The target is a cupin domain-containing protein from an Actinomycetes bacterium.

Target sequence: MKYVSKQELTTDGATGEGGIAGLSLTWLQGPHTNDELDVGIANVQPGASTPAHVHHKGQVIVTVEGRGYVLTGSGERIETSAGDVVICPAGETHTHGSVGDERWAHLTITTGTHGVGE

The site combines strand residues, including L23, L25, W27, Q59 and H96, with loops carrying I20, P31 and the histidine-rich stretch from T50 to H56. The binder was a 72-residue miniprotein with three helices and a short C-terminal tail.

Starting binder: RTLREVKREMERIQERLALRYRKGEISFREFMALVEREMDRVFRRNPEVFRGFSPAEKRELSLAITFMELGI

Predicted structure:
């Protein structure tokens, strides 16, 4: 069992892995090479977003601080704030990023094998 | 060659690099640098497939695969 306090999520090296497209990621669990859960905390700079992409085994996004959005390939858009959970099903195309000029911090939960069988 | 076939090659290349990163054999920074280099090589080797792509479109295609492989 591993425990991470709220204070550890909000005060430490959330910038540990360096950035990609205005997002920085720190792994709380993993990254794995098998089907075990990967758990990370992402910090998304104001105005930053991902390109459209998929997670073949799905993804759970939990907002810790700030505001983010998730936009699906079908055009469904939601905004998320602290305490909200977004469950992205396997194979769904999506984009996610910060809302407006706000920083967005969220957990990302996926499995270690994202495209197994491909 | 088709775009679909080349995208599959890009995915397999990034999957192998992501496994090295996940095993701790290379750093995140090194993983990103290798992805950039290998994707540039794919783009150069397949000019007809990517003739209509802007540099930004090529970058977005590469990043979409990277986000998938990293689980972000």
């Amino acid at each position: 069992m591993k425990y991470v306090s709220k204070q550890e999520l909000t005060t430490d090296g959330a910038t540990g892995e360096g950035g990609i497209a205005g997002l920085s990621l720190t792994w709380l669990q993993g990254p794995h090479t098998n089907d075990e859960l990967d758990v990370g905390i992402a910090n998304v700079q104001p105005g930053a977003s991902t390109p459209a992409h998929v997670h073949h085994k799905g993804q759970v996004i939990v907002t810790v601080e700030g505001r983010g959005y998730v936009l699906t390939g079908s055009g469904e858009r939601i905004e998320t704030s602290a305490g909200d959970v977004v469950i992205c099903p396997a194979g769904e195309t999506h984009t996610h990023g910060s809302v407006g000029d706000e920083r967005w911090a969220h957990l990302t939960i996926t499995t270690g094998t994202h495209g197994v069988g491909e | 060659r088709t775009l679909r076939e080349v995208k599959r090659e890009m995915e397999r290349i990034q999957e192998r690099l992501a496994l090295r990163y996940r095993k701790g054999e290379i750093s995140f920074r090194e993983f990103m640098a290798l992805v950039e280099r290998e994707m540039d090589r794919v783009f150069r080797r397949n000019p007809e497939v990517f003739r209509g792509f802007s540099p930004a479109e090529k970058r977005e295609l590469s990043l979409a695969i990277t986000f998938m492989e990293l689980g972000i």

All structures and binding outcomes here were computed, and none was measured in the lab.

Round 1 tried R12K/F28H/L63F, and the predicted verdict was a severely impaired binder. The binder's F28 in helix 2 and L63 in helix 3 had both packed against target I20, while R12 had no steady partner. The variant could not be placed reliably. A more polar histidine and a bulkier phenylalanine may have spoiled the fit around I20.

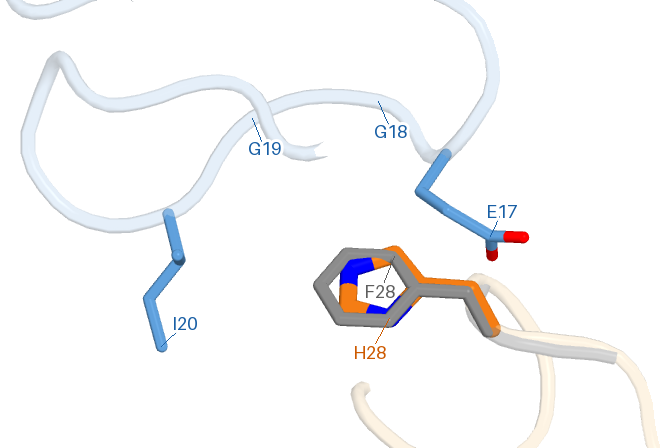
F28H overlaid on the earlier pose near target E17, G18 and I20, with the old side chain gray, the new one orange and target residues blue. Each close-up shows one of several predicted models, with close polar atoms joined by dashes; the text goes by what most predictions agree on, which may be fewer bonds.

With R22F/G71V, binding was expected to drop sharply. R22, in helix 1, had formed a salt bridge with target D38 and hydrogen bonds to H32, G112 and H114, and the backbone of G71 had bonded to target T108. No convincing complex emerged. Phenylalanine cannot replace those polar bonds, and valine may have restricted the tail.

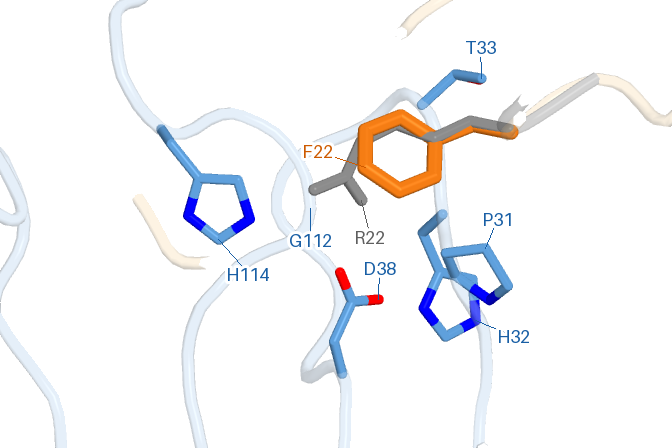
R22F overlaid on the earlier pose near target P31, H32, D38 and H114.

For F28N/M68Q, predicted binding deteriorated. N28 hydrogen-bonded to the backbone of target G18 but gave up F28's packing on E17 and I20. In helix 3, Q68 kept methionine's contact with target V54 and lost H56. Polar amides apparently compensated poorly for the hydrophobic packing they replaced.

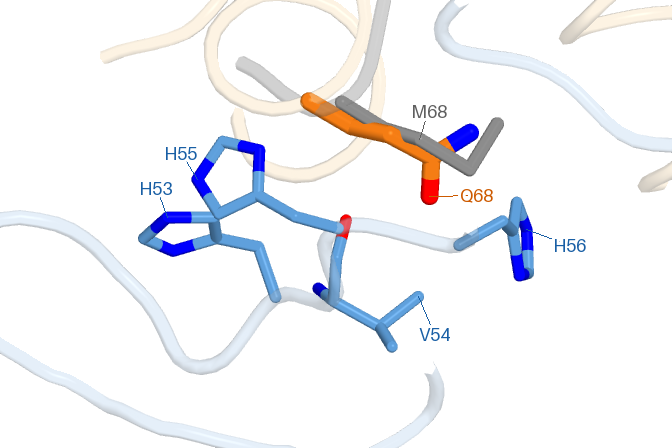
M68Q beside target H53, V54, H55 and H56.

Given Y21R/F28G/L63M, the variant was expected to fall far short of the running best. Y21, in helix 1, had hydrogen-bonded to target E17 and W27 and lain against P31, and no dependable pose remained. Glycine removed a side chain covering target I20 and tends to destabilize helices, though either accompanying substitution could have contributed.

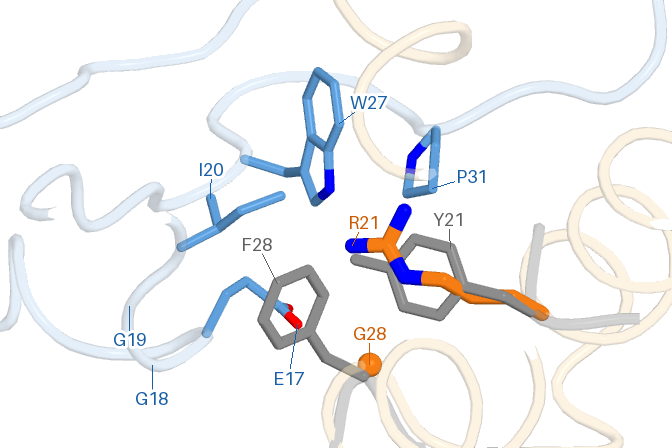
Y21R/F28G overlaid on the earlier pose near target E17, I20, W27 and P31.

F67R/M68T came out as a weaker binder in the prediction. F67, in helix 3, had nestled among target I20, A21, L23, T50, P51 and H53. The binder now docked differently, with R67 against target W27 and H114 and bonded to T108 and T110, while T68 only grazed S24, L25 and W27. The largely nonpolar pocket probably did not suit a charge.

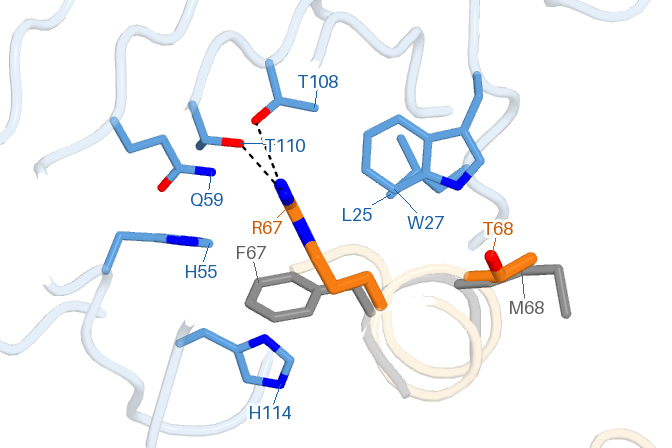
F67R/M68T near target W27, T108, T110 and H114, with the old binder laid onto the new pose.

With R22Y/F28V/I72F, binding was expected to increase. Y22 traded arginine's polar network for packing on target W27 and P31, and V28 retained the contact with I20. At the C-terminus, F72 extended isoleucine's contact with target L25 to L23 and S24, keeping backbone hydrogen bonds to H53, Q59 and H96 but not H55. Binder E11 also engaged target H56. The aromatic rings plausibly fitted these nonpolar surfaces better, although no substitution was tested alone. All three were carried forward in the new running best.

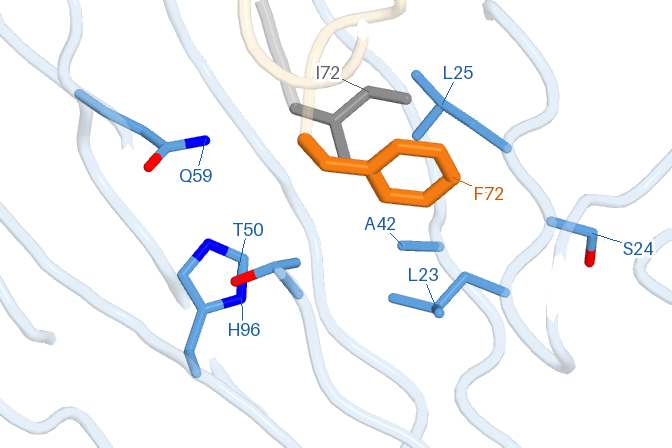
I72F among target L23, S24, L25, Q59 and H96.

For R4Y/E11Y/F72V, modelled binding deteriorated badly, leaving no trustworthy pose. In helix 1, R4 had only brushed target E118, but E11 had packed and hydrogen-bonded against H56. Losing that carboxylate could have mattered, as could a valine too short to span target L23 to L25.

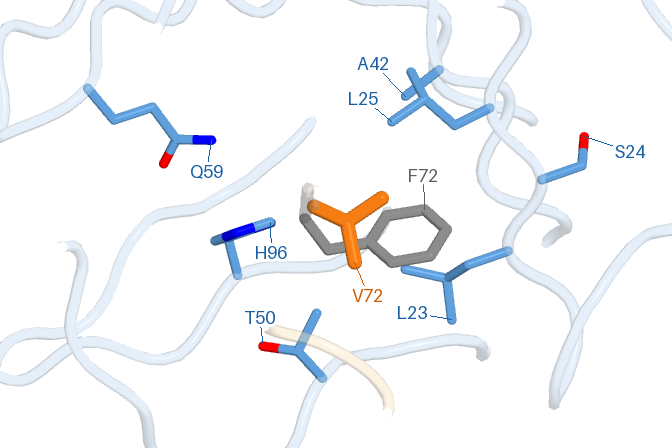
F72V among target L23, S24, L25, Q59 and H96.

Given L70W/G71I, the variant was expected to bind much less well than the running best. Binder L70 and G71 had made only glancing contacts, both near target L25 and W27, yet the variant found no clear placement. There may have been little room for added bulk where the tail entered the site.

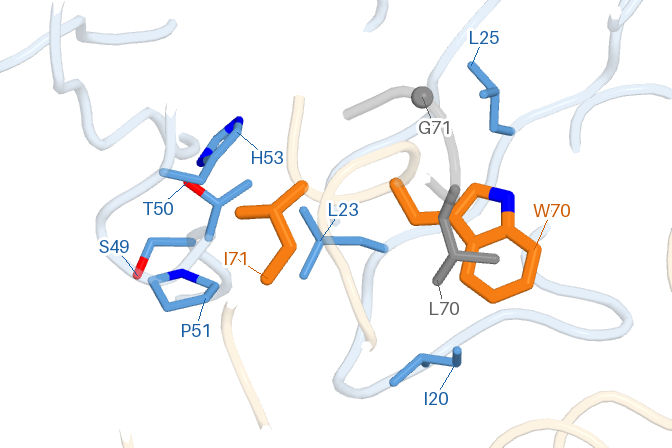
L70W/G71I overlaid on the earlier pose near target I20, L23, L25 and H53.

The computed verdict on E11R/L63R/F72V was a greatly impaired binder, with no reliable complex. The substitutions reversed the charge facing target H56, put a charge where L63 had skimmed target P51, and shrank the terminal side chain. Because this round and round 7 both changed E11 and F72, their effects could not be separated.

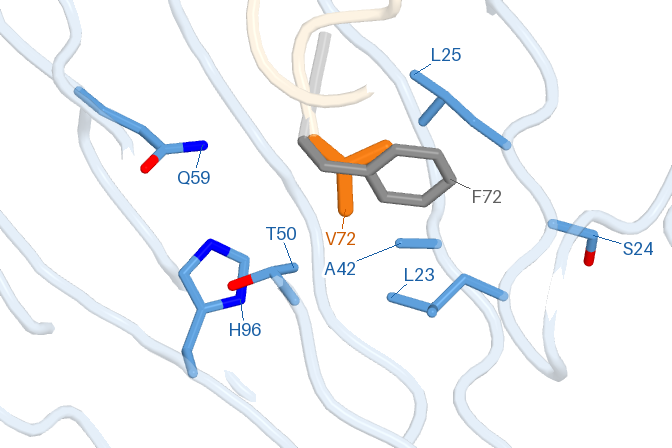
F72V beside target L23, L25, T50 and H96.

With L19T/F72L, binding was expected to decrease steeply. L19, in helix 1, had rested on target P31 and T33, and the variant's position was left unresolved. Threonine offers less nonpolar surface and favors helices less, while leucine lacks the broad ring that had lain along target L23 to L25.

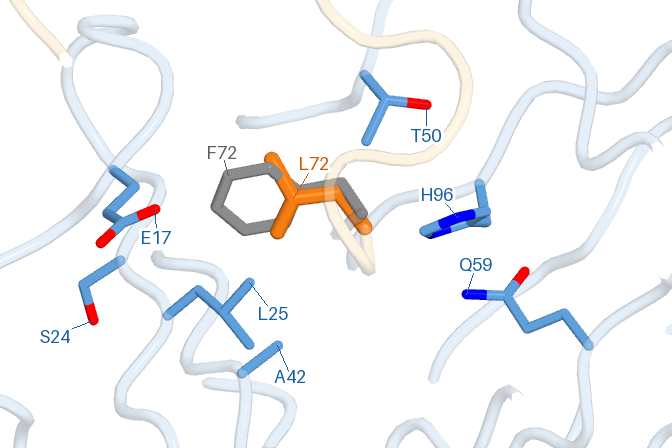
F72L near target S24, L25, Q59 and H96.

For L19F/M68F, predicted binding fell markedly. F19 kept target P31 and T33 and added H32, while F68 kept V54, H55 and H56 and added H114 and G115. These broader contacts did not explain the loss, and they showed that touching more of the target need not help.

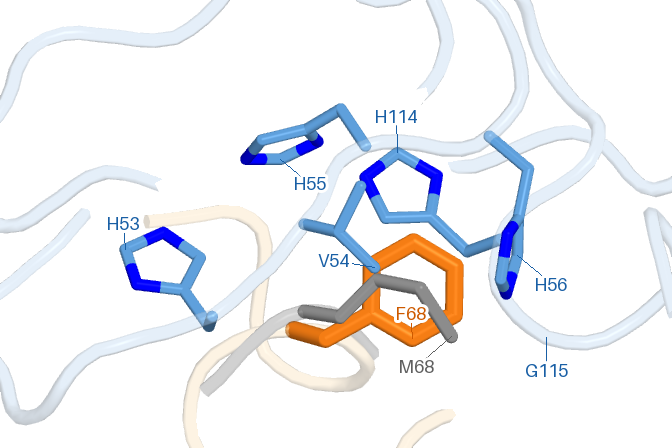
M68F beside target V54, H55, H56, H114 and G115.

Given A64S/F72M, the variant was expected to fall short of the running best. S64, in helix 3, packed on target H53 as alanine had. M72 still reached target L23, S24 and L25 and bonded to Q59 and H96, but its backbone bond to H53 was gone. A flexible methionine may have seated the terminus less firmly than a ring.

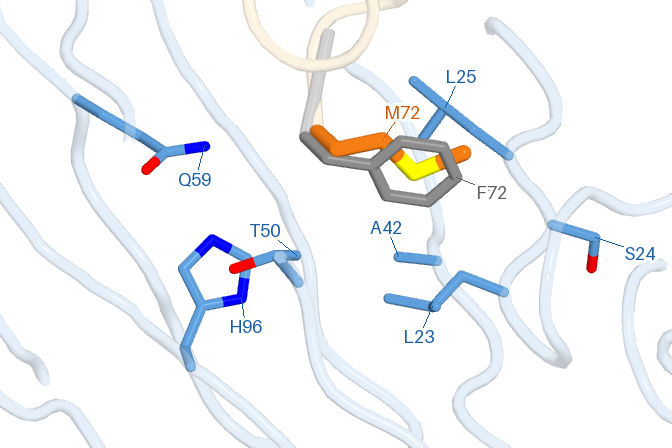
F72M among target L23, S24, L25, Q59 and H96.

Y22R/K58L was judged a far poorer binder by the prediction, and no credible pose was found. K58, in helix 3, had no lasting target contact, so suspicion fell on removing tyrosine from target W27 and P31. Arginine had been accommodated in the starting design, however, so any penalty probably depended on the surrounding residues.

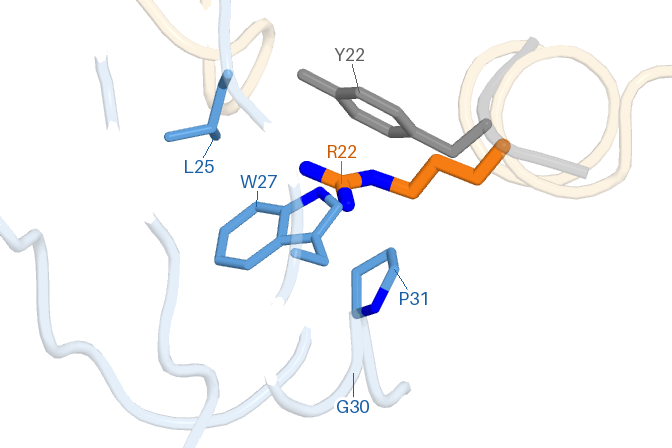
Y22R overlaid on the earlier pose near target L25, W27 and P31.

With L19E/Y22R/V28F, binding was expected to decline heavily. Two starting residues returned, including the phenylalanine facing target I20, but the variant did not dock convincingly. Both L19 and Y22 had packed on target P31, and making both charged probably disfavored that nonpolar patch.

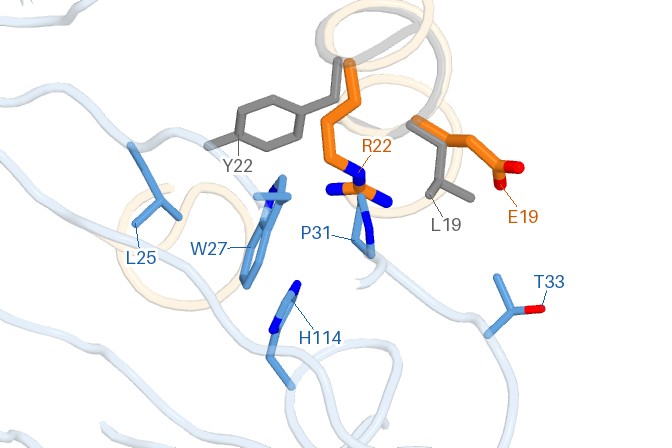
L19E/Y22R overlaid on the earlier pose near target W27, P31 and T33.

For R12S/F67Q, computed binding deteriorated greatly. Binder R12 had lain against target V116 and F67 against T50 and P51, and no stable placement replaced them. As in round 5, a polar residue at 67 accompanied the loss, suggesting a need for a hydrophobic side chain there.

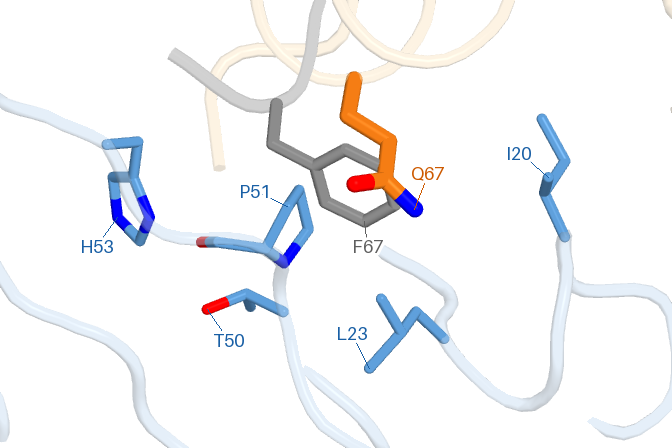
F67Q near target I20, L23, T50, P51 and H53.

Given Y22D/E69I, the variant was expected to trail the running best by a wide margin. Its pose was uncertain. E69, in helix 3, had only skirted target T113, H114 and V116, so the likelier cause was a short, charged aspartate replacing the ring on target W27 and P31.

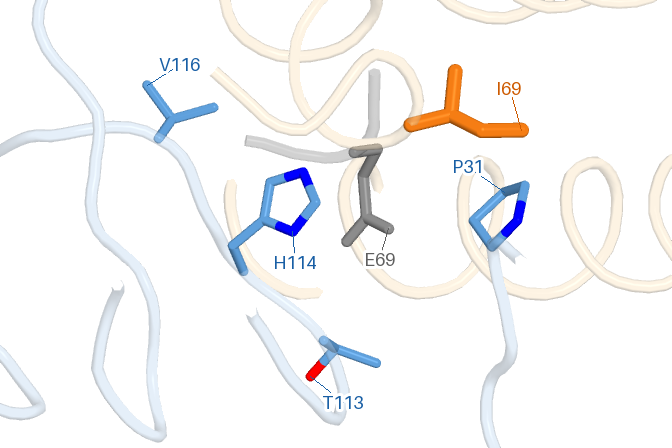
E69I near target P31, T113, H114 and V116.

R8Y/V28M was an improved binder by the prediction. In helix 1, Y8 lost arginine's packing on target G117 and only brushed G115. M28 reached target G19 as well as I20, and binder F67 and F72 gained contact with I20 as F31 lost it. F67 also picked up target H53. Methionine's reach may have helped close a hydrophobic cluster around I20, though Y8 could have contributed. Both substitutions passed into the running best.

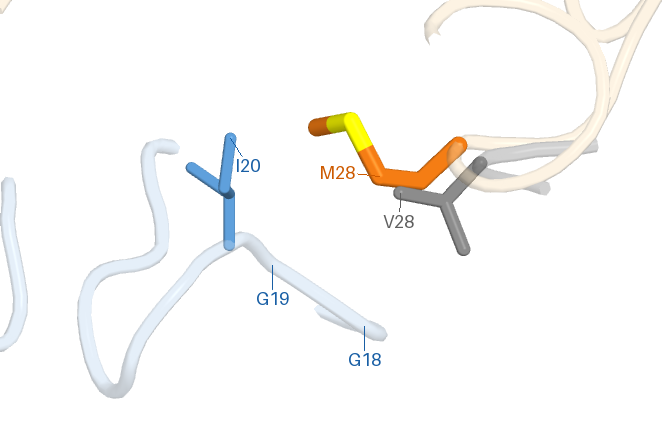
V28M beside target G18, G19 and I20.

With L19E/L63M/F72I, binding was expected to decrease drastically, and no well-defined complex formed. Binder L19 had covered target P31 and T33, L63 had touched P51, and F72 had spanned I20 and L23 to L25. Isoleucine had docked in the starting design, so the charge at 19 or the combination may have been responsible.

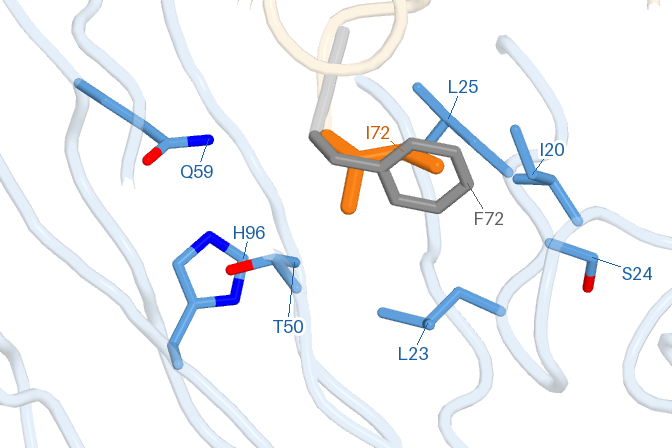
F72I among target I20, L23, L25, Q59 and H96.

The best design overall came from round 17. It differed from the start by R8Y/R22Y/F28M/I72F and was predicted to bind far better, with a confidently modelled interface.

Final binder: RTLREVKYEMERIQERLALRYYKGEISMREFMALVEREMDRVFRRNPEVFRGFSPAEKRELSLAITFMELGF

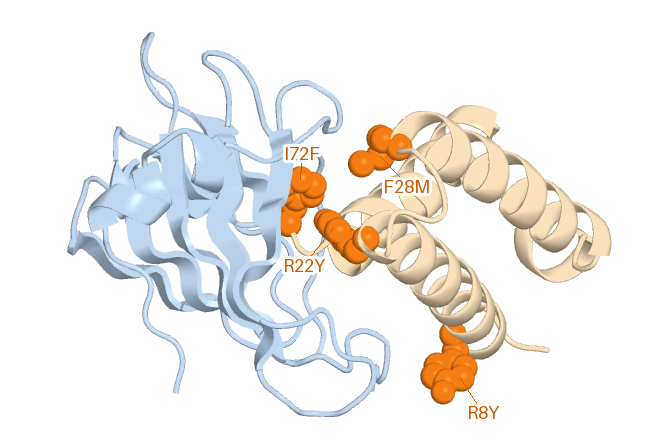
The final complex, with the target pale blue, the binder pale orange and side chains that differ from the start as orange spheres.

The predictions favor a binder that surrounds target I20 with hydrophobic side chains, here M28, M32, F67 and F72. Phenylalanine is preferred at 72, lying along target L23 to L25 while its backbone bonds to H53, Q59 and H96, and at 67, against T50, P51 and H53. Leucine at 19 and tyrosine at 22 suit the target's P31 and W27 patch, and methionine at 68 suits V54 to H56. Around the edge, binder E11 bonds to target H56, R4 pairs with E118, and R12 and Y21 bond to the target backbone.

The predictions disfavor polar or charged residues at 19, 28 and 67, giving up the rings at 22 and 72, and added bulk at 19, 68, 70 and 71. Since every round changed several residues, these preferences are inferences from combinations.